The target is the carrier domain of malformin synthetase mlfA from Aspergillus vadensis.

Target sequence: TPASELERTLLELWAATLALDAETIHGDDSFFELGGDSVSAMKLVATARDKFKLSLSVPQMFRYPTIRQLAAEFGGPA

Starting binder sequence: SAQARSLAREAVDALLDIFRNQPGARREALGNMIQAYGFIVEEGLERFAREVEREASEVLARIRGELLREFLREAERIRQ

In silico complex, binder last:
């Protein structure tokens, strides 16, 4: 589904940005609790826009710091 | 680069908004602002770094001198 595809994309972004194995990242894990910060959030947004053509923003990373939250808000309210 | 500046502008604006409107999140936002400032300096965006230092100082001065002093201390460390 579109939500599943978005969550897989976000998982890839989380893993690549944080240099973690994707298998260790869960949808309810906070980006910032996994070691992320404002700099890595900016890098993640850059990659999302450039590689995956997602119009993700840095404020969204602060407001919705888990994959599940961000996927729900980015893809529209559920 | 232009992209780095644009992303950092987004981050700075979001953090300034948190300072103004979310008292409970100000300490966390300060840490993230210091990180964003460091990124701007590391990217060689000197004019932008000066703008951000001025903007953050103005907002923090209106809120709490303790946060202002911490920001200025860390900004100085980053420039060295």
């Amino acid at each position: 589904t579109p939500a599943s595809e978005l969550e897989r994309t976000l998982l890839e972004l989380w893993a690549a940005t944080l240099a973690l194995d994707a298998e260790t990242i869960h949808g309810d894990d906070s980006f910032f609790e996994l070691g992320g910060d404002s700099v890595s959030a900016m890098k993640l947004v850059a990659t999302a826009r450039d590689k995956f053509k997602l119009s993700l923003s840095v404020p969204q990373m602060f407001r919705y710091p888990t994959i599940r939250q961000l996927a729900a808000e980015f893809g529209g309210p559920a | 680069s232009a992209q780095a500046r644009s992303l950092a502008r987004e981050a700075v604006d979001a953090l300034l908004d948190i300072f103004r409107n979310q008292p409970g999140a100000r300490r966390e936002a300060l840490g993230n602002m210091i990180q964003a400032y460091g990124f701007i300096v590391e990217e060689g965006l000197e004019r932008f770094a000066r703008e951000v230092e001025r903007e953050a100082s103005e907002v923090l001065a209106r809120i709490r001198g303790e946060l202002l002093r911490e920001f200025l201390r860390e900004a100085e460390r980053i420039r060295q």

Every structure and effect described here comes from computational prediction of the complex, not from measurement.

The first variant swaps Glu10→Trp in the binder's helix 1, and predicted affinity falls sharply. In the parent sequence, Glu10 forms a salt bridge with target Arg49, rests against target Val58 and hydrogen-bonds to its backbone. With tryptophan, the binder cannot be placed reliably. A bulky, neutral indole can replace neither the charge nor the acceptor oxygens of a carboxylate, which probably explains the loss.

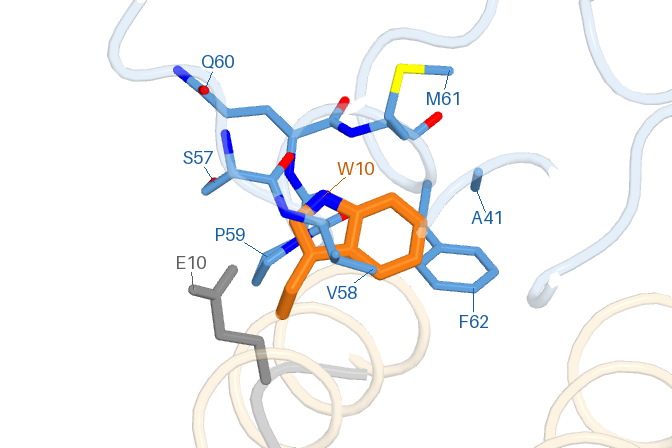
Glu10→Trp overlaid on the parent's pose, with the old side chain gray, the new one orange and target residues, including Val58, Pro59 and Phe62, blue. Only one of the repeated predictions is pictured each time, with dashes for its possible hydrogen bonds; some don't hold up in repeat predictions, and the text doesn't count them.

Ile63→Val, in the binder's helix 3, is predicted to be strongly beneficial. Neither residue keeps up any contact with the target, so the contacts don't explain the gain. Trimming a methylene group might change how the binder's helices settle together. Val63 becomes part of the parent sequence.

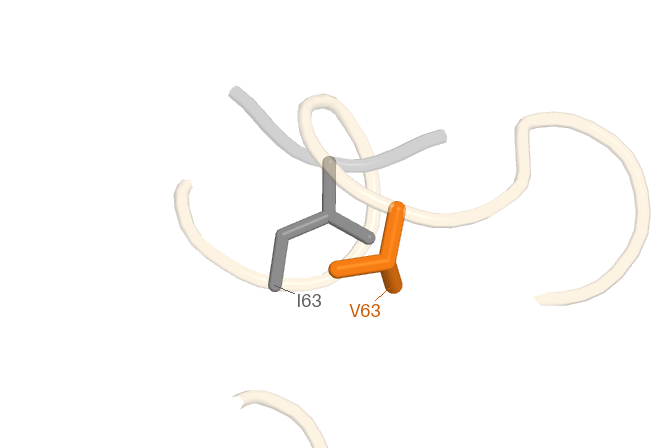
Ile63→Val, with no target residue near enough to be drawn.

With Leu7→Met in helix 1, predicted affinity decreases steeply. Leu7 nestles against Met42, Val45 and Ala46 on a target helix, whereas the methionine variant has no dependable binding mode. Both side chains are hydrophobic, so this patch seems to prefer the branched shape of leucine to a longer, more flexible chain. Leu7 stays.

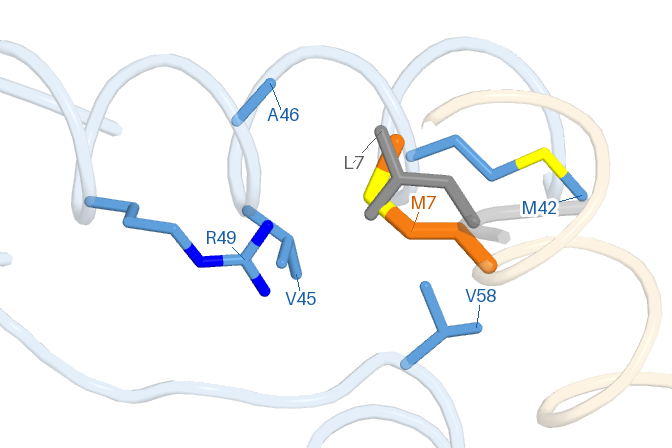
Leu7→Met beside target Met42, Val45, Ala46, Arg49 and Val58.

Combining Gln35→Arg and Ala36→Leu in helix 2 is expected to hurt. Gln35 only grazes target Asp37, Ser38 and Val39, while arginine forms a salt bridge with Asp37. Leu36 reaches target Met42, but the hydrogen bond from the backbone of position 36 to Ser38 disappears, and binder Asn32 loses contact with target Phe62. The larger side chains may nudge helix 2 out of position, though the blame can't be assigned to either swap. Neither is kept.

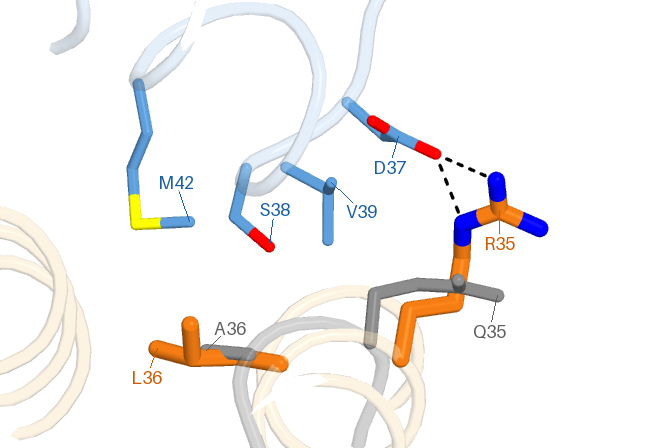
Gln35→Arg and Ala36→Leu with target Asp37, Ser38, Val39 and Met42.

Back in helix 1, Ala8→Leu is predicted to be highly deleterious. Ala8 just brushes target Met42, and with leucine there the arrangement of the complex becomes uncertain. There may be room for little more than a methyl group, so that extra hydrophobic bulk gets in the way. The parent sequence keeps alanine.

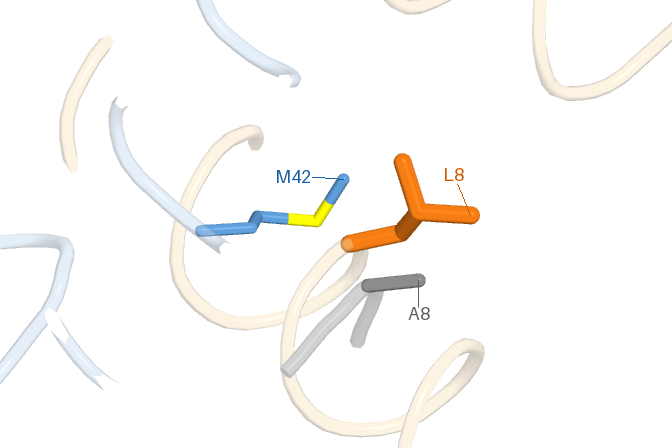
Ala8→Leu next to target Met42.

The next variant pairs Ala14→Val in helix 1 with Ala56→Val in helix 3, and predicted affinity rises. Position 14 lies against target Pro59 and Phe62 before and after, and valine plausibly offers those rings more nonpolar surface. Position 56 has no lasting contact with the target in either form. Elsewhere, binder Gln35 now settles against target Asp37. Val14 is the more direct explanation, but neither swap is tested alone. Both are carried forward.

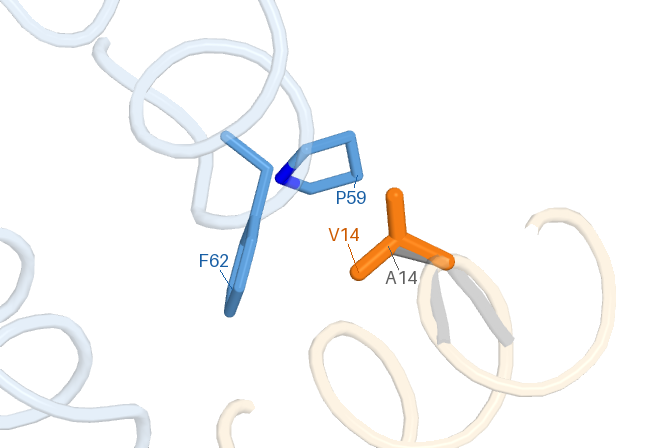
Ala14→Val against target Pro59 and Phe62.

Ala36→His in helix 2 is expected to hurt badly. Ala36 sits just within reach of target Ser38, Val39 and Met42, and the histidine variant finds no well-defined position on the target. A likely reading is that the surfaces come too close here to admit a rigid, polar ring. The swap is dropped.

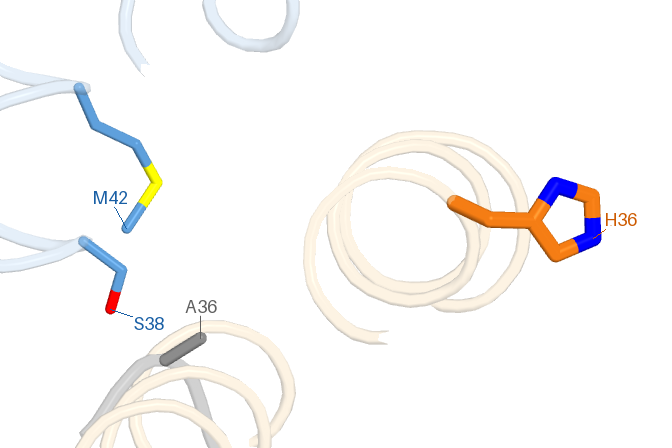
Ala36→His overlaid on the parent's pose, near target Ser38 and Met42.

At the same position, Ala36→Ile makes predicted affinity fall a long way. Isoleucine makes fuller contact with target Ser38 and Met42 than alanine does, but binder Asn32 loses its hydrogen bond to the Ser38 backbone. The added bulk appears to buy local contact at the cost of a neighbor's geometry, so Ala36 remains.

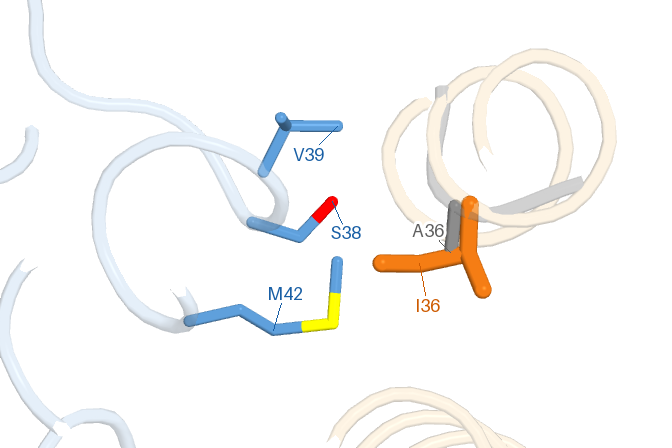
Ala36→Ile with target Ser38, Val39 and Met42.

Together, Gln3→Ile in helix 1 and Asn32→Ile in helix 2 are predicted to be very harmful. In the parent sequence, Gln3 hydrogen-bonds to target Asp50. Asn32 lies against target Ser38 and Phe62, with hydrogen bonding to Ser38 that involves the backbone of each residue. The variant yields no trustworthy complex and is discarded. Isoleucine side chains cannot hydrogen-bond, which is a reasonable explanation, but this variant can't show which position matters more.

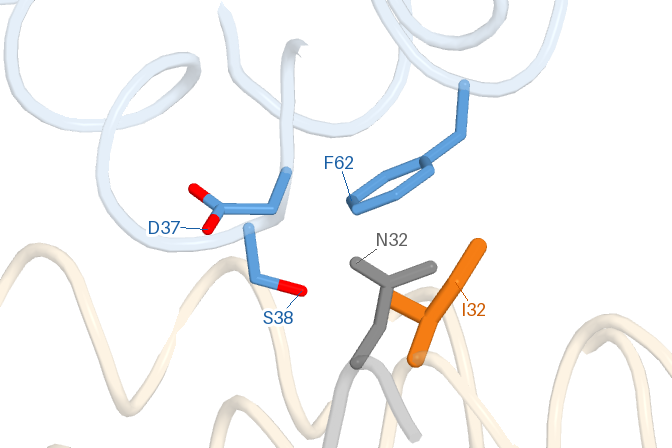
Asn32→Ile near target Asp37, Ser38 and Phe62.

Predicted affinity increases with Gln35→Lys in helix 2. Glutamine already leans on Asp37 in a target loop, and lysine keeps that contact while adding a salt bridge. Since this is a lone swap, the charge pairing is the likely source of the gain. Arginine made the same bridge earlier, which casts suspicion on its partner Leu36 without proving the case. Lys35 joins the parent sequence.

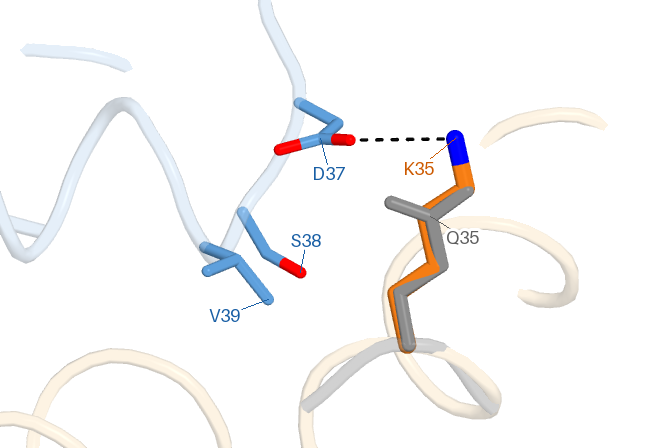
Gln35→Lys beside target Asp37, Ser38 and Val39.

For Glu10→Lys in helix 1, the result is a large decrease in predicted affinity. Lysine still touches target Pro59, but it gives up glutamate's salt bridge to target Arg49, along with the hydrogen bond and packing at target Val58. It also brings a positive charge near the arginine. Taken with the tryptophan variant, this suggests that the carboxylate itself matters, and Glu10 is retained.

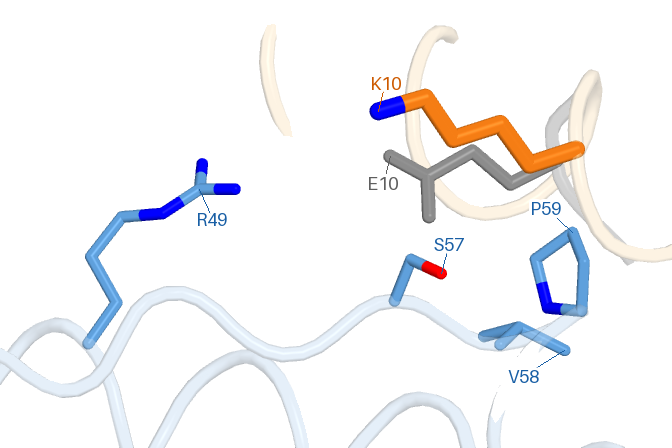
Glu10→Lys with target Arg49, Ser57, Val58 and Pro59.

Gln3→Arg, near the start of helix 1, is predicted to be neutral. In the current parent sequence, Gln3 only skims target Ala46 and Asp50, while arginine forms a salt bridge with Asp50. An ion pair at the rim of an interface may do no more than repay the cost of shedding water and fixing a long side chain in place. The parent sequence is unchanged.

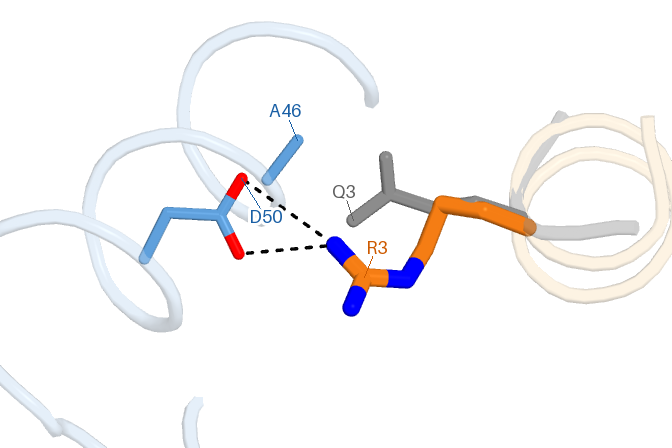
Gln3→Arg near target Ala46 and Asp50.

Ala36→Ile comes up again, now alongside Lys35, and is predicted to be strongly deleterious. Alanine has only light contact with target Ser38 and Met42, whereas isoleucine presses against both and against target Val39. Binder Asn32 gains a hydrogen bond to Ser38 but comes away from target Phe62. In both backgrounds, isoleucine alters the contacts of Asn32 one helical turn away, which may be where the cost lies. It is rejected again.

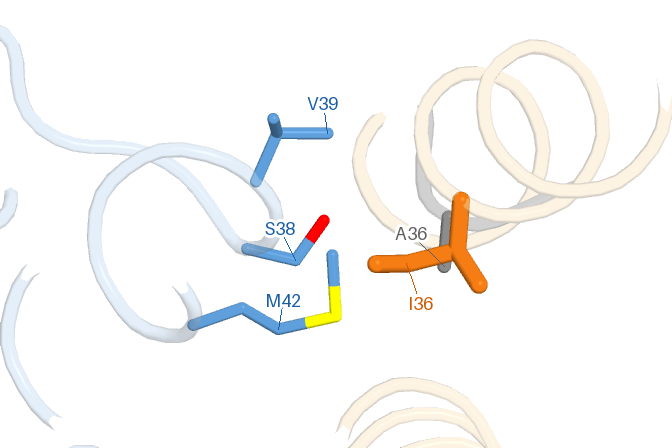
Ala36→Ile in the Lys35 background, with target Ser38, Val39 and Met42.

Repeating Ala36→His in this background also sends predicted affinity far down. The glancing contacts with target Ser38 and Met42 give way to a complex too uncertain to interpret. The Lys35 salt bridge apparently cannot make up for crowding next door, and alanine stays.

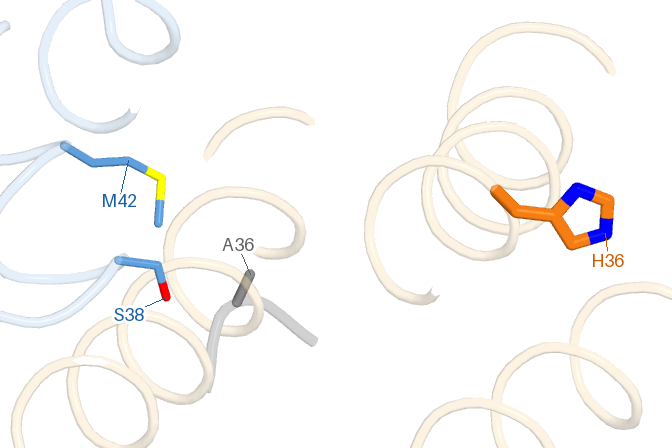
Ala36→His overlaid on the pose of the Lys35 parent, near target Ser38 and Met42.

Phe39→Asp, in the binder's helix 2, is expected to hurt severely. The phenyl ring covers target Val39 and Met42, and with aspartate no convincing docked arrangement emerges. A short, charged side chain is probably a poor match for this hydrophobic surface, since it covers less and is costly to bury. The swap is not kept.

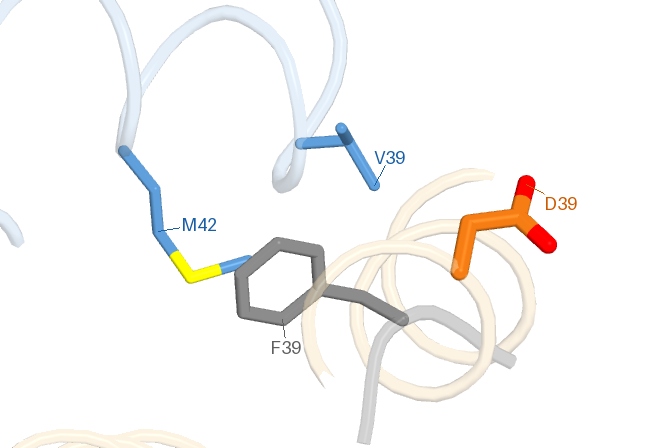
Binder Phe39→Asp overlaid on the parent's pose, beside target Val39 and Met42.

Predicted affinity decreases with Asn32→Glu in helix 2. Glutamate preserves the hydrogen bonding to target Ser38 and even adds to it, but it trades contact with target Phe62 for contact with target Asp37. Leaving the aromatic ring and bringing like charges together plausibly outweigh the extra bonding. Asn32 is retained.

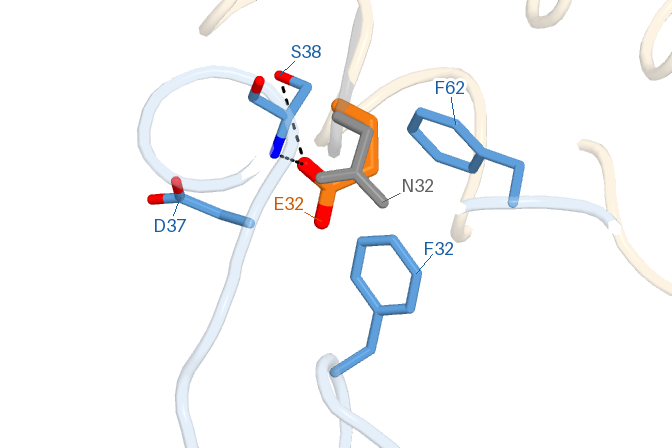
Binder Asn32→Glu among target Phe32, Asp37, Ser38 and Phe62.

The binder swap Phe39→Val is predicted to be harmful, though less so than aspartate. Valine still meets target Val39 and Met42, as phenylalanine does. Nonpolar character seems enough to hold the arrangement together, while the larger ring presumably buries more of the patch. Phe39 stays.

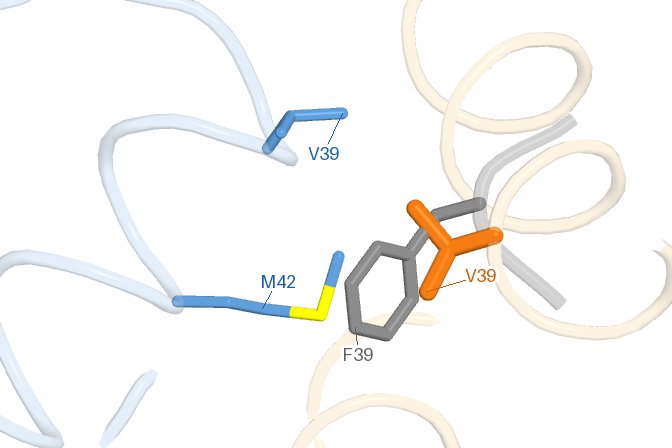
Binder Phe39→Val against target Val39 and Met42.

The best design overall carries Ala14→Val, Gln35→Lys, Ala56→Val and Ile63→Val. Its interface is modelled with confidence, and its predicted affinity is far above that of the starting binder.

Final binder sequence: SAQARSLAREAVDVLLDIFRNQPGARREALGNMIKAYGFIVEEGLERFAREVEREVSEVLARVRGELLREFLREAERIRQ

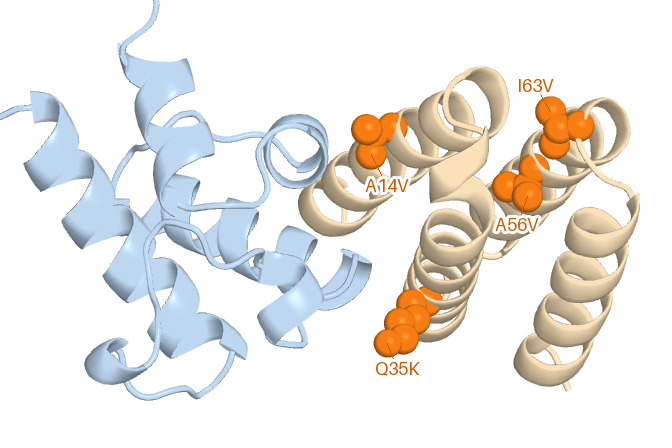
The whole final complex, with the target pale blue, the binder pale orange and the side chains that differ from the start shown as orange spheres.

For this target, the predictions favor a binder that covers the hydrophobic surface around Met42 and Phe62 and pairs with the charges beside it. On binder helix 1, that means a branched Leu7 against target Met42, Val45 and Ala46, and an acidic Glu10 for target Arg49 and the Val58 backbone. Binder Ala11 meets Met42, Val14 meets Pro59 and Phe62, and Leu15 also meets Phe62, although positions 11 and 15 are never varied. On helix 2, the predictions favor a neutral, polar Asn32 at target Ser38 and Phe62, a positive Lys35 at target Asp37, and a large nonpolar Phe39 over target Val39 and Met42. Away from the interface, they prefer valine to isoleucine at binder position 63.

They disfavor bulk at binder positions 8 and 36, methionine at 7, loss of the carboxylate at 10, an acid at 32 or 39, and a smaller hydrophobe at 39. Added contacts alone are a poor guide: a salt bridge from position 3 brings no predicted gain, and the extra packing of Ile36 comes with a large predicted loss.